# Designing a minibinder for an InsO transposase

A tryptophan at the end of a helix, with its broad indole ring, is the most distinctive residue of this site. The target is an Actinomycetes protein from the family of transposase InsO and its inactivated derivatives, possibly a single domain. All structures and binding changes here are computed by a predictive model, not measured.

Target sequence: MRLDTAEYAYSVEFLCEKLGVSKSGYYEWRNRPGSATNQRREDLKAFITRAFEASDGTYGYRRVHAQLARWGVTAGPELVRDLMRELGFRSCQPPPRRWSLTHPGLGEVPDLVGRDFTADKPGMKLVGDITYIPTGEGWLYLATVIDCCTKEVIGYAMDDHYKTPLITRAIRRAAQNRSLAPGAIFHSDRGVNYMSAEYAAVLKGLDIRRSSGRTGICFDNAMAESFFGALKNERVSRVVYPTRESARRDITHYIELWYNQRRLHSAIGYRPPREAHSEHLKSA

Starting binder: DDREERRLKMIQEFYNYYLYVQFRRFRRRRRRRGDDGDDDDDEDDFFQEVYQNFLNIIRSILQ

This 63-residue minibinder is the first lead and has no reliable predicted pose. Each step modifies the current lead.

## Step 1

Do methionine in place of Phe14 and glutamate in place of Arg27 weaken binding?

Result: No, they are predicted to strengthen it greatly, and both carry forward. A credible pose appears, with Met14 nestled among the target's Val12, Leu15, Cys16, Leu19 and Tyr26, and Glu27 forming a salt bridge to target Arg50. A flexible hydrophobic chain and a reversed charge both plausibly help, though their effects cannot be separated.

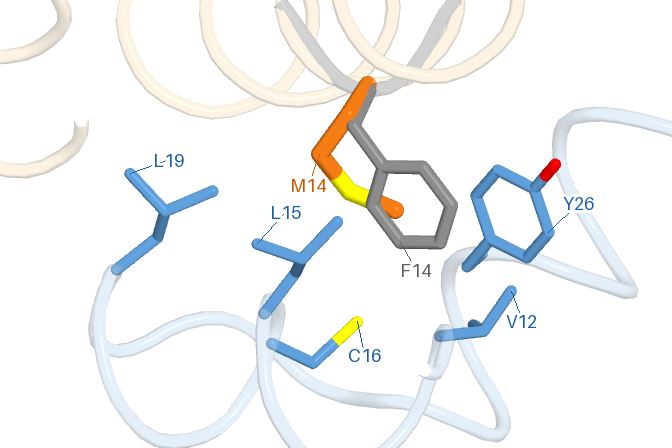
Methionine in place of Phe14 beside target Leu15, Leu19 and Tyr26, with the old side chain gray, the new one orange and target residues blue. Each close-up shows one of several predicted models, with close polar atoms joined by dashes; the text counts only contacts that most of the models share.

## Step 2

What is the verdict on asparagine in place of Gln12 and tryptophan in place of Gln48?

Result: Detrimental to predicted binding, so the current lead stays. Gln12 hydrogen-bonds to the backbone of target Gly72 and Gln48 rests against target Trp71, but neither replacement makes lasting contact. Binder Tyr15 also leaves Trp71, suggesting a loosened hold around that ring.

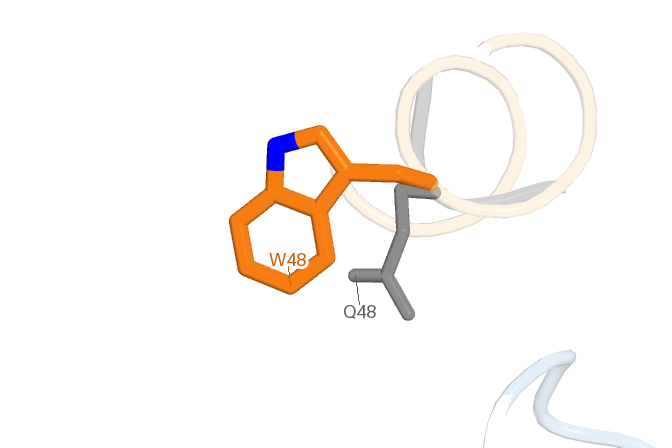
Tryptophan in place of Gln48, with the old binder overlaid on the new pose and no target residue near enough to draw.

## Step 3

How does a variant with leucine in place of Met10, aspartate in place of both Tyr17 and Glu27, and leucine in place of Gln48 compare with the current lead?

Result: It falls far short in predicted affinity and is dropped. No dependable pose remains. Tyr17 is a likely factor: it lies against the target's Val21, Gly25, Tyr26 and Trp29 and hydrogen-bonds to the backbone of Ser22 and Tyr26, a role aspartate could hardly fill. The other substitutions may contribute too.

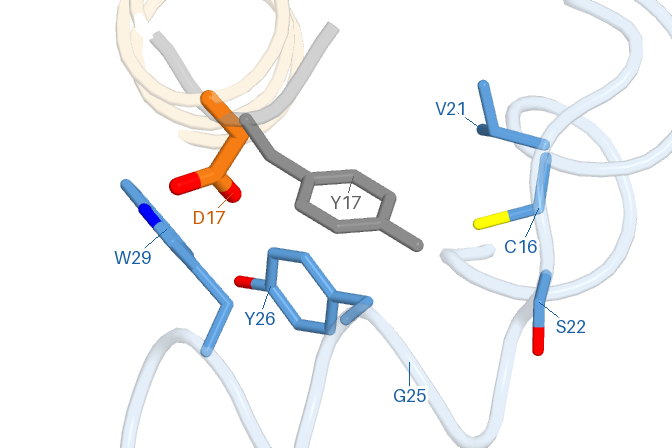
Aspartate in place of Tyr17, overlaid on the earlier pose near target Val21, Tyr26 and Trp29.

## Step 4

Do methionine in place of Asn16 and phenylalanine in place of Leu62, both in the binder, weaken binding?

Result: No, modelled binding strengthens, and this becomes the current lead. Met16 keeps asparagine's contact with target Trp29 and also reaches target Phe47, while Phe62 takes over leucine's contact with target Tyr10. These aromatic partners probably suit larger nonpolar side chains. Gln12's hydrogen bond disappears, so it seems dispensable.

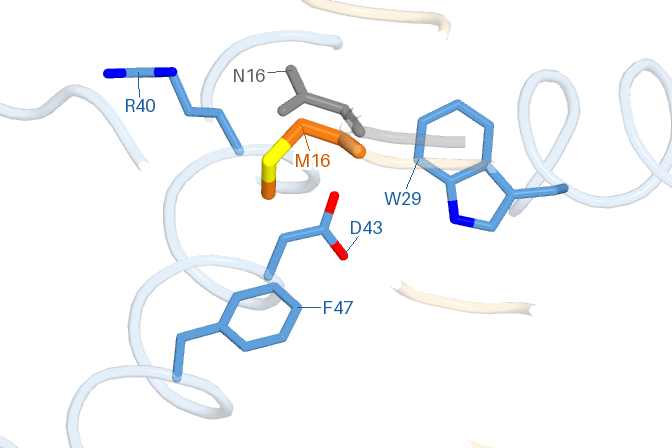
Methionine in place of Asn16 near target Trp29 and Phe47.

## Step 5

What is the verdict on histidine in place of Tyr20 and aspartate in place of Tyr51?

Result: Strongly detrimental in the prediction, and neither is kept. The model can no longer place the binder confidently. In the lead, Tyr20 lies against target Trp29, and Tyr51 against target Trp71 and Gly72. Smaller, more polar replacements probably cover these surfaces poorly.

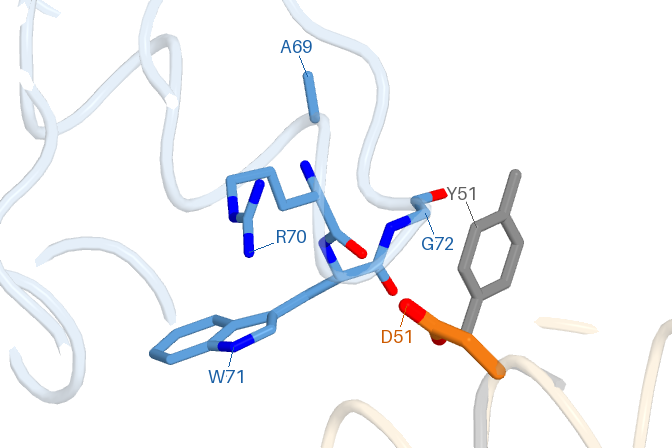
Aspartate in place of Tyr51, overlaid on the earlier pose near target Trp71 and Gly72.

## Step 6

How does serine in place of Leu19, with tyrosine in place of Phe23, compare with the current lead?

Result: Expected affinity is far lower, so the lead stands. Ser19 still meets target Phe47 but offers less nonpolar surface than leucine. Tyr23 only grazes target Arg50, against which phenylalanine packs. Binder Glu27 loses its salt bridge and Asp44 its hydrogen bond to target Trp71, suggesting a wider disturbance.

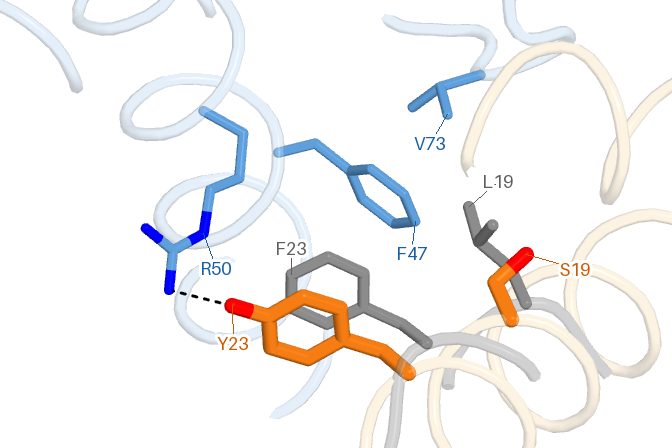
Serine in place of Leu19 and tyrosine in place of Phe23 near target Phe47 and Arg50.

## Step 7

Do leucine in place of Tyr17 and glutamate in place of Asp44 weaken binding?

Result: Yes, severely in the model, and both are discarded. The pose becomes uncertain. Leucine lacks Tyr17's ring and hydroxyl, while glutamate may displace the charge that Asp44 presents to target Trp71 and Arg262. Losing the pose again on replacing Tyr17 points toward that residue without proving it responsible.

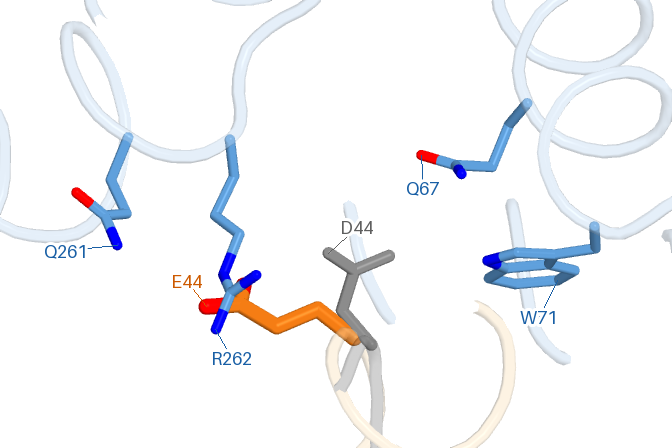
Glutamate in place of Asp44, overlaid on the earlier pose near target Trp71 and Arg262.

## Step 8

What is the verdict on glutamine in place of Met10, glycine in place of Asp40, glutamate in place of Asp42 and isoleucine in place of Asp44?

Result: Beneficial for predicted binding, and all carry forward. Where methionine meets target Tyr10, Gln10 also reaches Tyr8 and Leu15 and hydrogen-bonds to the backbone of Ala9 and Tyr10. An amide plausibly suits this loop. Ile44 trades aspartate's polar bonds for packing against target Ala54 and Arg262, so charge appears unnecessary there. Gly40 merely brushes Ala54, and position 42 stays out of steady contact.

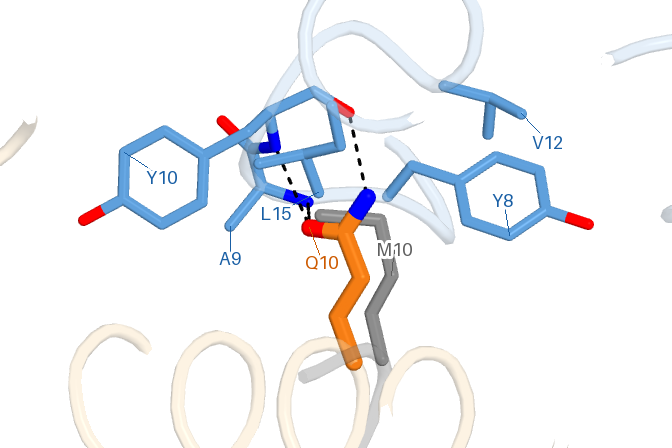
Glutamine in place of Met10 beside target Tyr8, Ala9 and Tyr10.

## Step 9

How does lysine in place of Tyr18, with methionine in place of binder Phe47, compare with the current lead?

Result: It falls far below the lead in computed affinity and is set aside. No convincing pose emerges. Tyr18 normally contacts target Leu19, and binder Phe47 sits among the target's Phe47, Arg50 and Trp71. Either ring could be needed, since lysine brings charge to a nonpolar contact and methionine lacks a flat face.

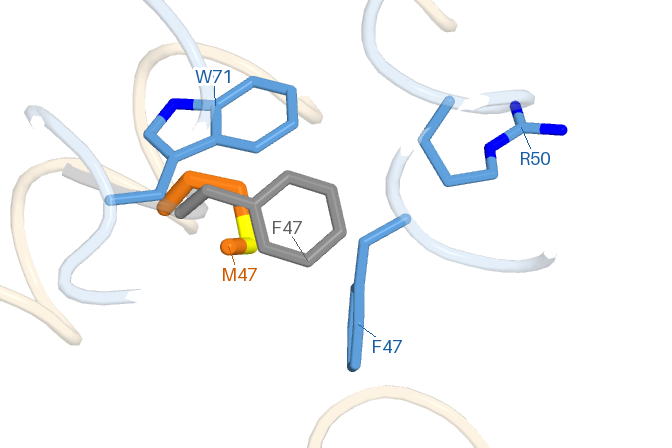
Methionine in place of binder Phe47, overlaid on the earlier pose near target Phe47, Arg50 and Trp71.

## Step 10

Do phenylalanine in place of Tyr15 and tryptophan in place of Phe62 weaken binding?

Result: Yes, weaker binding is predicted, and the lead is unchanged. Phe15 still touches target Gly72 but loses tyrosine's packing and backbone hydrogen bond with Trp71, probably for want of the hydroxyl. Trp62 adds a hydrogen bond to target Tyr10, yet binder Gln10 loses its hold on target Tyr8 and Ala9.

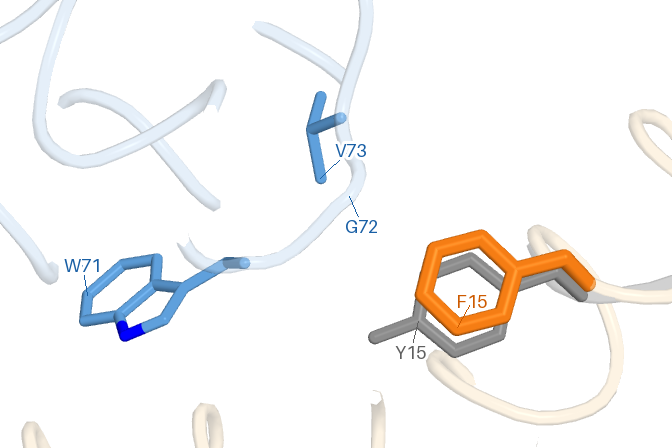
Phenylalanine in place of Tyr15 near target Trp71 and Gly72.

## Step 11

What is the verdict on leucine in place of Arg6 and proline in place of Glu13?

Result: Detrimental to modelled binding, so neither stays. Glu13 hydrogen-bonds to target Tyr26, forms a salt bridge with Arg30 and packs against Trp29. Pro13 only skims the rings and may also distort the binder's first helix. Leu6 gives up arginine's faint contacts.

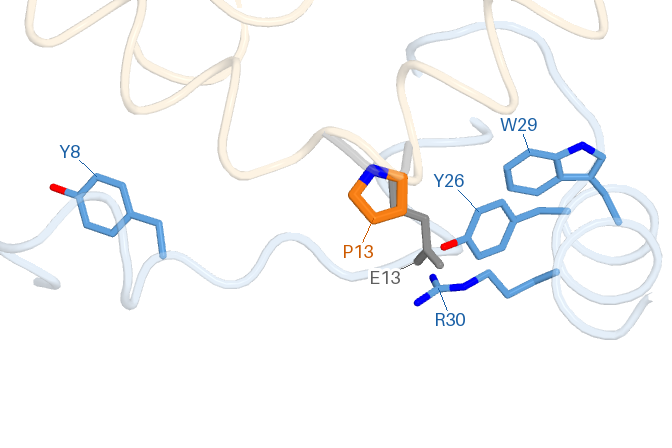
Proline in place of Glu13 near target Tyr26, Trp29 and Arg30.

## Step 12

How does threonine in place of Glu43, with leucine in place of Ile44, compare with the current lead?

Result: It outperforms the lead in predicted affinity and replaces it. Leu44 keeps isoleucine's contacts with target Ala54 and Arg262 and adds Trp71, perhaps because its branching fits better. Thr43 packs against target Arg50 instead of forming a salt bridge, while binder Glu27 regains the bridge it loses in step 8.

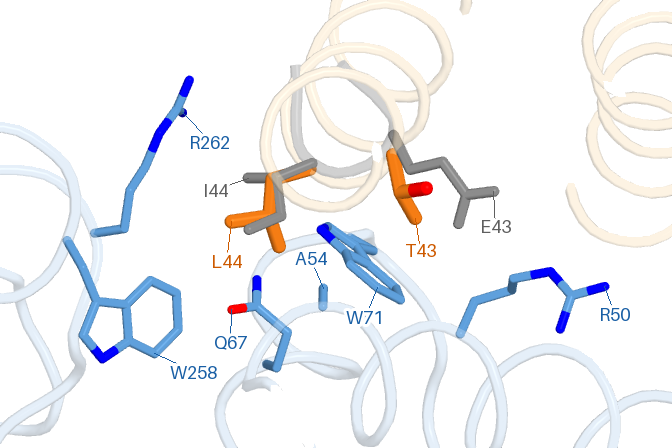
Threonine in place of Glu43 and leucine in place of Ile44 near target Arg50, Ala54, Trp71 and Arg262.

## Step 13

Do aspartate in place of Arg6 and lysine in place of Tyr20 weaken binding?

Result: Yes, expected binding drops, and the lead remains. Lys20 still touches target Trp29 and gains a salt bridge to target Asp43. However, Asp6 loses arginine's hydrogen bond to the backbone of target Ala6, and binder Arg7 leaves target Tyr10. Losses along this loop may outweigh the new bridge.

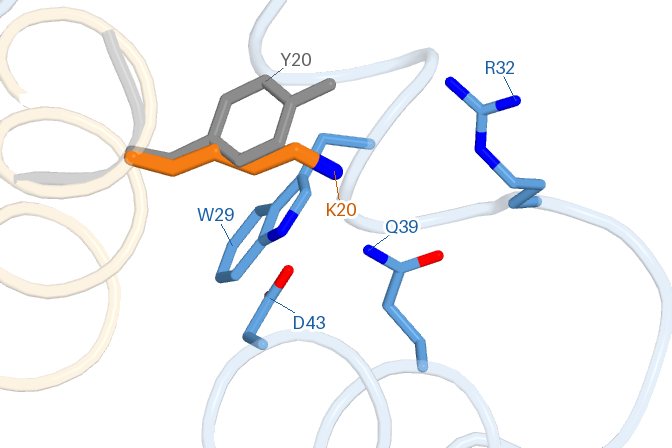
Lysine in place of Tyr20 near target Trp29 and Asp43.

## Step 14

What is the verdict on histidine in place of Tyr20 and leucine in place of binder Phe47?

Result: Detrimental by prediction, and both are rejected. His20 keeps contact with target Trp29, but Leu47 touches only Trp71, losing the target's Phe47 and Arg50. The missing phenyl ring is the likelier cause. Since a pose survives with His20 here, Asp51 becomes the stronger suspect in step 5.

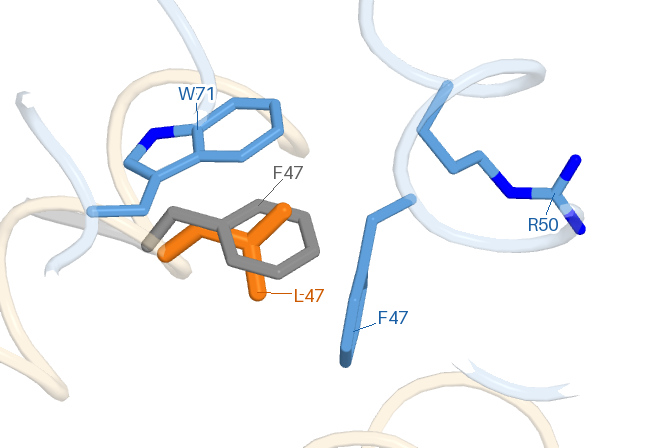
Leucine in place of binder Phe47 near target Phe47, Arg50 and Trp71.

## What this target wants

The best design comes from step 12 and combines the substitutions of steps 1, 4, 8 and 12. It has a confidently modelled interface and far better predicted binding than the starting binder.

Final binder: DDREERRLKQIQEMYMYYLYVQFRRFERRRRRRGDDGDDGDETLDFFQEVYQNFLNIIRSIFQ

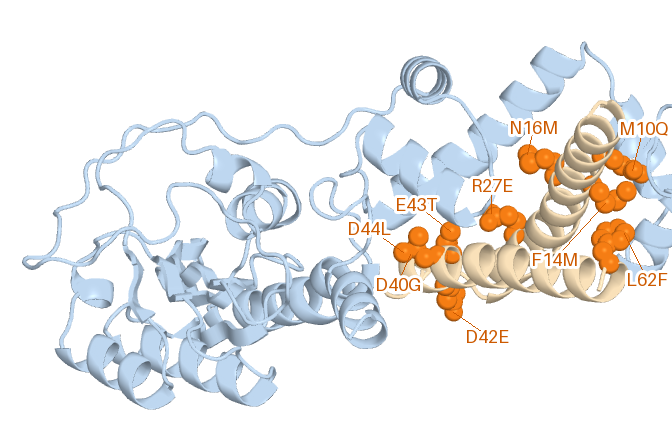
The final complex, with the target pale blue, the binder pale orange and side chains that differ from the start as orange spheres.

Every step changes several residues, so individual preferences are inferences. On the binder's first helix, the predictions favor methionine at 14 against the target's Leu15 and Leu19, and nonpolar Met16, Leu19 and Phe23 around target Phe47. They also favor tyrosines at 15, 17, 18 and 20, with the first two bonding to target backbone. Polar residues do well where they have partners: binder Arg6 and Gln10 along the loop from target Ala6 to Tyr10, Glu13 at target Arg30, and Glu27 at target Arg50.

On the second helix, the predictions favor Leu44, Phe47 and Tyr51 around target Trp71, with Thr43 against target Arg50 and Phe62 against target Tyr10.

They disfavor exchanging the binder's interface rings for charged or aliphatic side chains, shrinking its Leu19 to serine, and putting proline at 13. An extra salt bridge or hydrogen bond does not ensure better predicted binding when established contacts are lost.